# Reading the interface of a minibinder for a HEPN domain protein

The starting design is a 78-residue minibinder with three helices. It lays its third helix along the target, the pEK499-p136 HEPN domain-containing protein from unclassified Candidatus Micrarchaeota, while its first helix meets a target loop.

Target sequence, possibly one domain of the protein: MKKHERKTDQELFQQLVLEFHGLRGVRFLSIITHLYVNYFVNELVCREFKHPEKVIDDKDLGEFNNKLSLLKARGFFDGQKELEKNVELLTRIRNYYAHNITSKGLPMEVSDRVKELKALPEFKNEKKGFFAPFLYGNELEDLFRVHAIQTILVLAKEARS

Starting binder: GVEEVLFKLYDASKEFARIRAIGDEKKKREEFRKLLKEAKKIKKEIEEEINKHPEVLMLYLGWFIILTIISKIERALA

On binder helix 3, L57, Y60, W63 and F64 face a helical target surface that includes F13, V17, I149 and L153. Binder L9, Y10, I65, T68 and K72 meet the target stretch from K127 to Y136.

All structures and binding effects here are computational estimates that only experiments could confirm. Each variant is built on and compared with the reference, the best design so far, and its mutations are dropped unless it becomes the new reference.

## 1. L61I/I65Y

On helix 3, L61 touches target F130, F131, F134 and L153, while I65 touches target F130, P133 and F134. What happens with isoleucine at 61 and tyrosine at 65?

Prediction: A large loss, with no reliable placement of the binder. Altered branching or added bulk may disrupt this hydrophobic cluster, but the two effects cannot be separated.

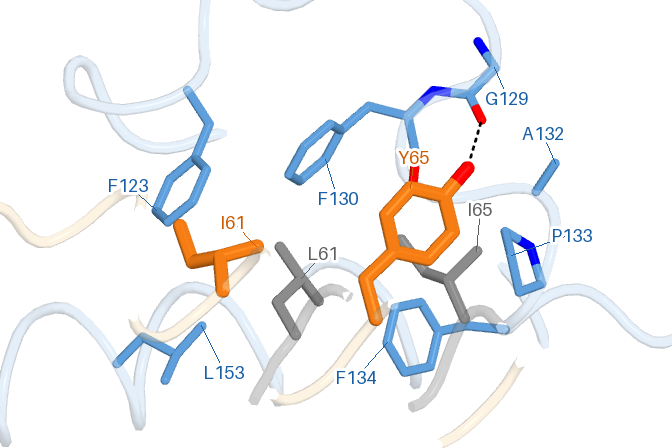
L61I/I65Y near target F130, P133, F134 and L153, with old side chains gray, new ones orange and target residues blue. Only one of the repeated predictions is pictured each time, with dashes for its possible hydrogen bonds; only those that persist from model to model count as bonds in the text.

## 2. F7D

F7, on helix 1, only grazes target K127. What does an acidic side chain do here?

Prediction: Binding is essentially unchanged. D7 forms a salt bridge with target K127, but lost contacts elsewhere, including binder F64 with target F20, may offset it. The starting design remains the reference.

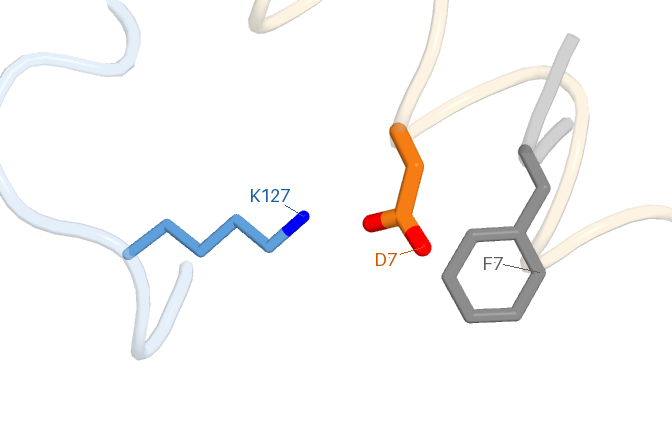
F7D beside target K127.

## 3. L57F

L57, early in helix 3, sits against target F13, L153 and K157. How does an aromatic ring fare in its place?

Prediction: The mutation is predicted to weaken binding. No dependable pose emerges, so crowding by the larger ring is only a possible explanation.

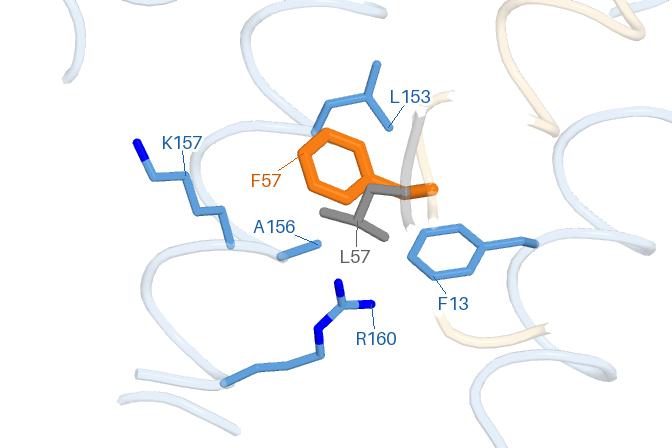
L57F among target F13, L153 and K157.

## 4. R33E/T68S

R33, on helix 2, has no lasting target contact, while T68, on helix 3, rests on target P133 and Y136. What follows from reversing the charge at 33 and removing a methyl group at 68?

Prediction: A large gain, and this variant becomes the reference. E33 stays out of contact, and S68 only brushes target H21 and Y136. The binder shifts, bringing its L57 to target F123, Y60 to target L153 and F64 to target R145. The smaller serine may permit this seating, although neither mutation is tested alone.

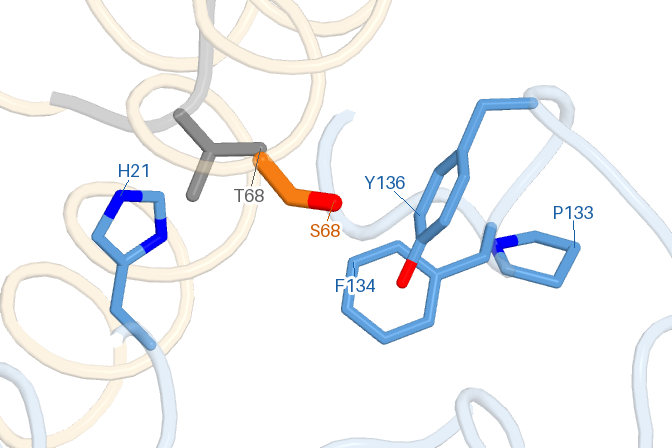
T68S near target H21, P133 and Y136.

## 5. F7D

In the shifted pose, F7 has no consistent partner on the target. What does aspartate do in this setting?

Prediction: F7D is now predicted to strengthen binding greatly, and it joins the reference. D7 itself barely reaches target K128, but binder D11 forms a salt bridge with that lysine. Binder L9 also gains target F131, and Y60 gains target Q14. A more acidic helix 1 plausibly suits the lysine-bearing loop, with a benefit that depends on how the binder sits.

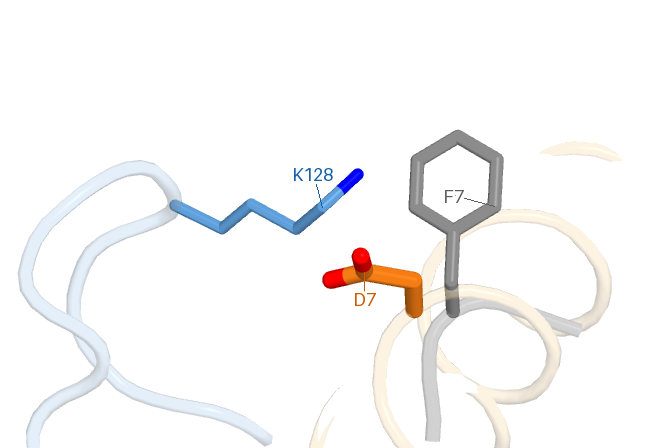
F7D beside target K128.

## 6. K72P

K72, late in helix 3, now forms salt bridges with target E139 and D142. What is the effect of proline?

Prediction: The effect is strongly negative. P72 touches target H21, the pose moves, and binder D11 loses target K128. Proline has no charge to offer the acidic pair and tends to distort helices, and both may contribute.

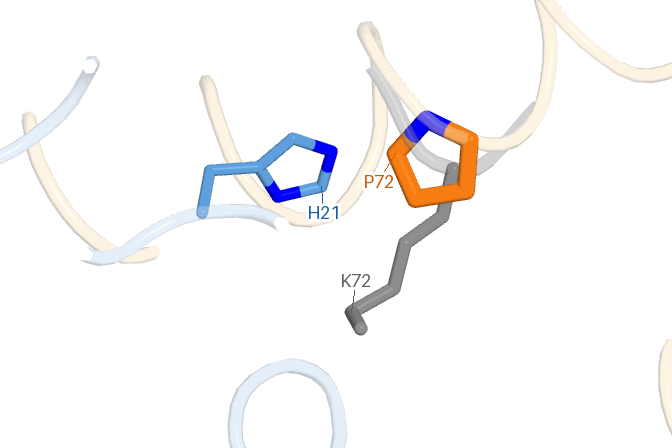
K72P near target H21, with the old binder laid onto the new pose.

## 7. L61F

L61 now lies against target F123 and Q150. How does the larger phenylalanine compare?

Prediction: It is predicted to impair binding. F61 keeps those partners and adds target F131, A132, V146 and I149, so the contacts do not explain the result. Touching more residues need not mean fitting better.

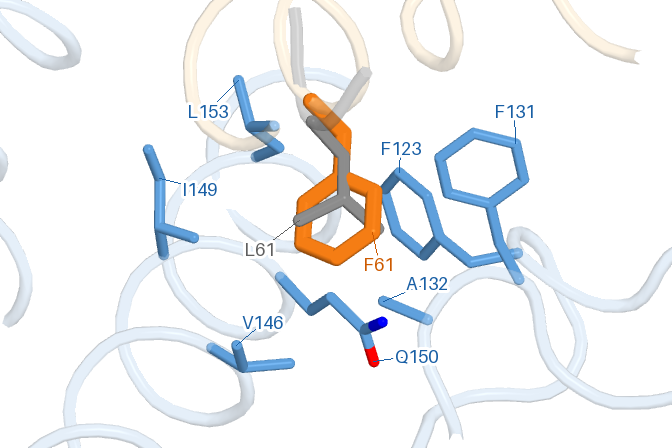
L61F among target F123, F131, V146, I149 and Q150.

## 8. L9I/P54A

L9, on helix 1, contacts target F131, and P54, in the loop before helix 3, contacts target Q10. What comes of isoleucine at 9 and alanine at 54?

Prediction: A large loss. In a shifted pose, I9 meets target F130, A54 has no stable partner, and binder D11 parts from target K128. Either a looser binder loop or altered helix 1 packing could be responsible.

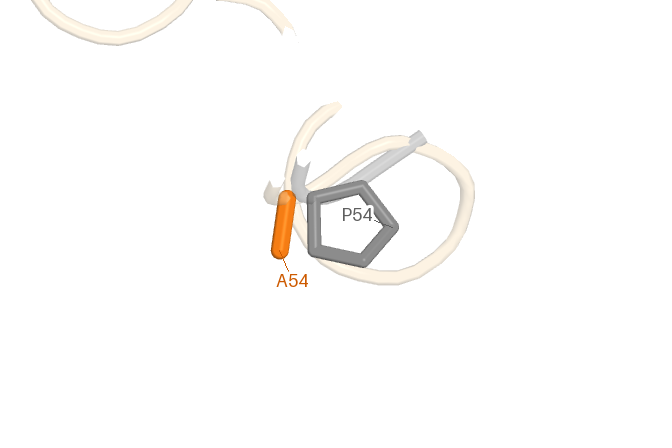
P54A, with the old binder laid onto the new pose and no target residue close enough to draw.

## 9. L57V

L57 is now surrounded by target F13, F123, L153 and K157. What if it is shortened to valine?

Prediction: Valine is predicted to weaken binding sharply. The binder adopts a different pose, in which V57 exchanges target F13 and L153 for E122 and V154. Since phenylalanine also loses here, the site seems to prefer leucine's size and shape.

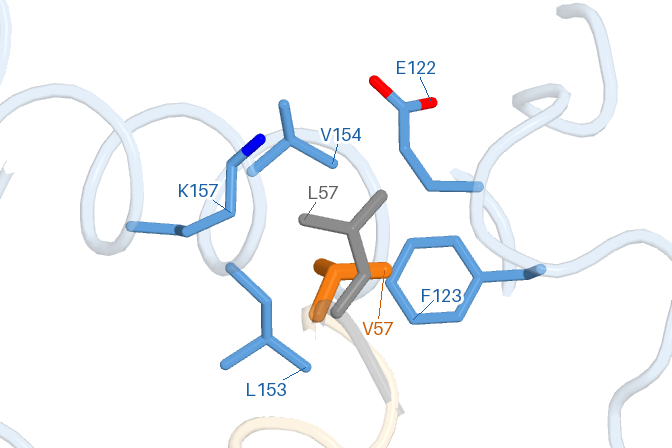
L57V near target E122, F123, V154 and K157, with the old binder laid onto the new pose.

## 10. L9Y/F64Y

L9 touches target F131, while F64, midway along helix 3, nestles among target V17, H21, R145, V146 and I149. What does tyrosine at both positions do?

Prediction: The effect is strongly negative, and the binder's position becomes uncertain. Burying a hydroxyl at 64 may be costly, though the added bulk at 9 could matter too.

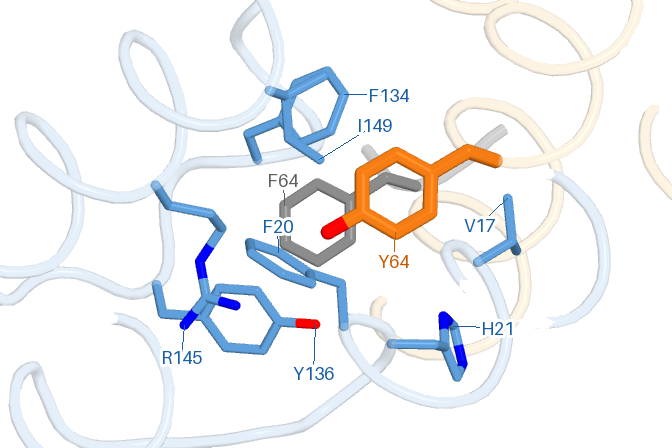
F64Y among target V17, H21, R145 and I149.

## 11. L57S/L67F

L57 contacts target F13, F123, L153 and K157, and L67, farther along helix 3, contacts target H21. How do serine at 57 and phenylalanine at 67 fare together?

Prediction: The pair brings a large predicted loss. The pose shifts, S57 retains only target F123, and F67 lies on target V17 and L18. Lost hydrophobic packing at 57 is a likely contributor, but it is not isolated.

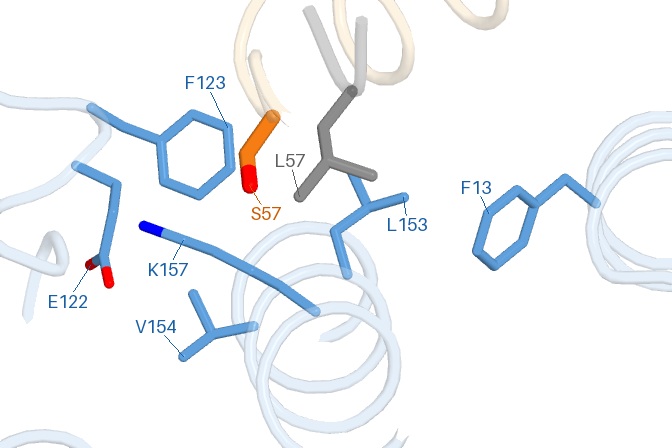
L57S near target F13, F123, L153 and K157.

## 12. L67V

L67 leans on target H21. Does changing it to valine matter?

Prediction: It is predicted to impair binding severely. V67 still touches H21, but binder D11, K14 and I50 lose target K128, F134 and Q10, respectively. The local contact explains little; valine's lower helix propensity may unsettle the wider interface.

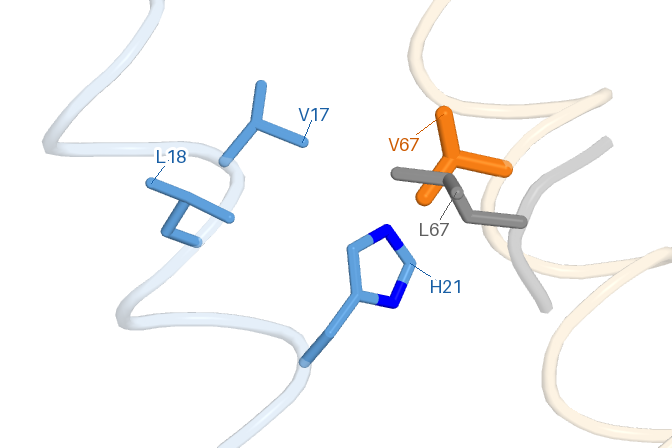
L67V near target V17, L18 and H21.

## 13. K72R

K72 pairs with target E139 and D142. What happens with arginine, which is also positive?

Prediction: A large loss. R72 leaves the acidic pair to lie against target H21, P133 and Y136, hydrogen bonding to the P133 backbone as the pose shifts. Proline loses the same salt bridges, suggesting that this position needs lysine's geometry as well as its charge.

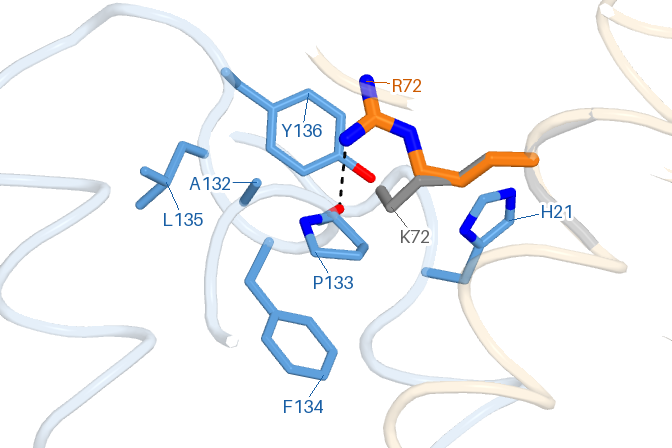
K72R near target H21, P133 and Y136, with the old binder laid onto the new pose.

## 14. Y60F

Y60, on helix 3, meets target F13, Q14 and L153. What does removing its hydroxyl do?

Prediction: The effect is strongly negative. F60 keeps target F13 and L153 but loses Q14, and binder I50 and P54 lose target Q10. The hydroxyl may suit this polar edge, although no hydrogen bond from it is identified.

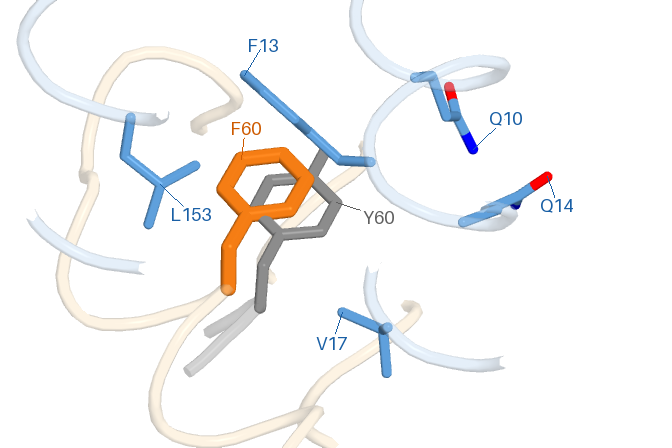
Y60F near target Q10, F13, Q14 and L153.

## 15. I50L/I65L

I50, on helix 2, touches target Q10, and I65 touches target F131 and L135. What if both become leucine, equal in size but differently branched?

Prediction: Together they are predicted to weaken binding greatly. No trustworthy pose is found. Side-chain shape probably matters at one or both sites.

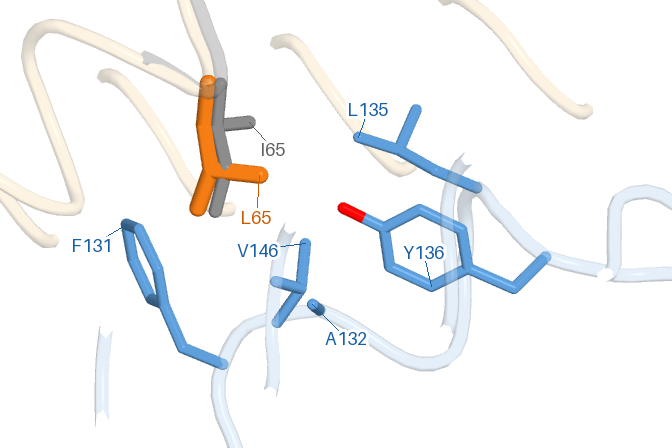
I65L near target F131 and L135, with the variant laid onto the earlier design's pose.

## 16. L61S

L61 contacts the ring of target F123 and the polar target Q150. How does a small, polar serine do?

Prediction: A large loss. S61 hydrogen bonds to Q150 but gives up F123, and binder I65 loses target L135. The bond apparently cannot replace hydrophobic packing. With phenylalanine also unfavorable, a medium-sized nonpolar side chain seems to fit best.

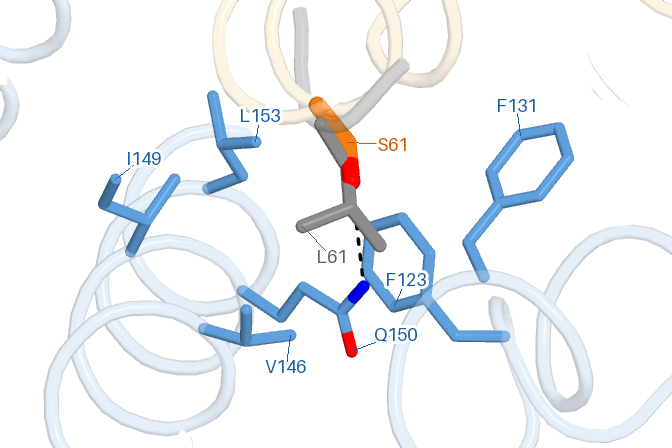
L61S near target F123, F131 and Q150.

## 17. E3A

E3, near the start of helix 1, makes no persistent target contact. What is the effect of alanine?

Prediction: There is no appreciable change, and the reference stays. A3 is also out of contact, which probably explains the tolerance, although binder S13 gains target L135.

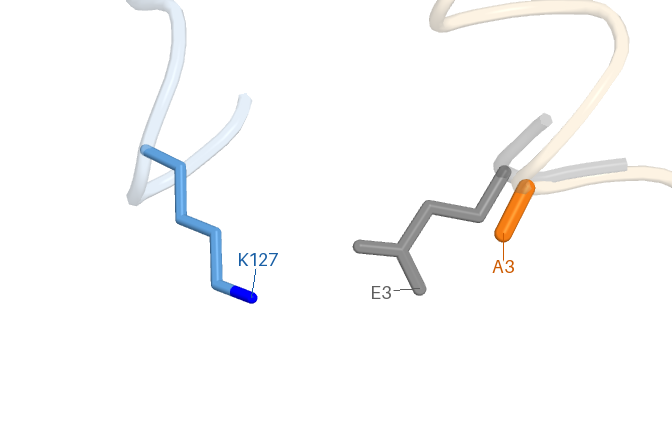
E3A with target K127.

## 18. D7Q/L57I

D7 lightly touches target K128, while L57 sits among target F13, F123, L153 and K157. What follows from neutral glutamine at 7 and isoleucine at 57?

Prediction: The pair is predicted to impair binding severely. Q7 grazes target K127, binder D11 loses its salt bridge, and I57 keeps only target F123 and L153. Reduced negative charge and altered branching are both plausible causes.

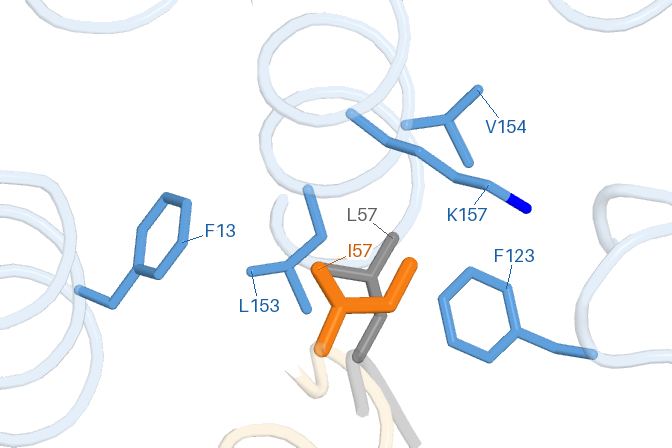
L57I among target F13, F123, L153 and K157.

## 19. F64I

F64 occupies the space between target V17, H21, R145, V146 and I149. How does isoleucine, hydrophobic but without a ring, compare?

Prediction: A large loss. I64 touches target V17, F134 and I149, and the pose shifts, taking binder L9 and Y10 off target F131. The broad ring may be what holds helix 3 in register.

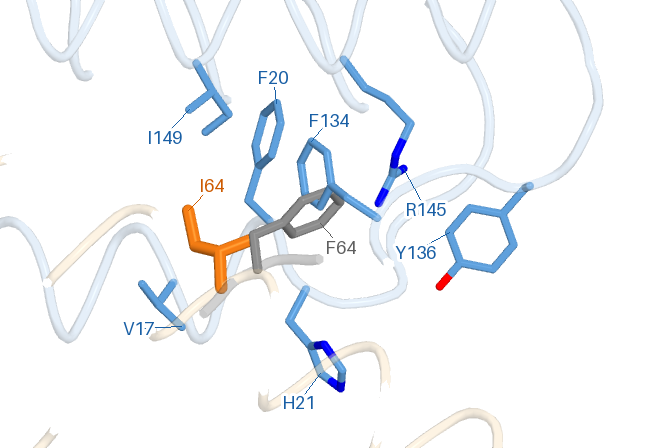
F64I near target V17, H21, F134 and I149.

## What the target wants from a binder

The best design overall is variant 5, which carries F7D/R33E/T68S and shows a large predicted gain over the start, with a confidently modelled interface.

Final binder: GVEEVLDKLYDASKEFARIRAIGDEKKKREEFEKLLKEAKKIKKEIEEEINKHPEVLMLYLGWFIILSIISKIERALA

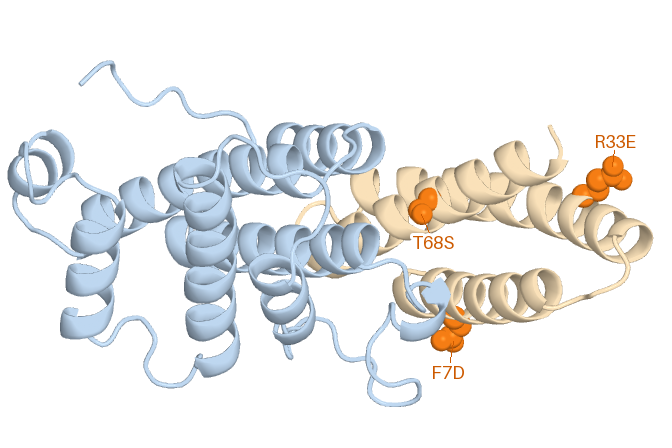
The final complex, with the target pale blue, the binder pale orange and the side chains that differ from the start as orange spheres.

The predictions favor a closely fitted hydrophobic face on helix 3. Leucine suits position 57, against target F13, F123, L153 and K157, and position 61, against target F123 and Q150. Phenylalanine suits 64, between the target helices, and tyrosine suits 60, beside target Q14. Leucine is preferred at 67, on target H21. Binder W63 and I65 extend this face, though W63 is never varied and I65 changes only in pairs.

Around that core, the predictions favor complementary charges: lysine at 72 for target E139 and D142, and aspartates at 7 and 11 near target K128, with binder L9 and Y10 covering target F131. Aspartate at 7 helps only once R33E/T68S is present, so those mutations are best kept together.

The predictions disfavor enlarging, shrinking or rebranching the core side chains, trading their packing for a hydrogen bond, and replacing K72 with proline or arginine. Even conservative mutations can bring large predicted losses, often along with lost contacts far from the mutated site.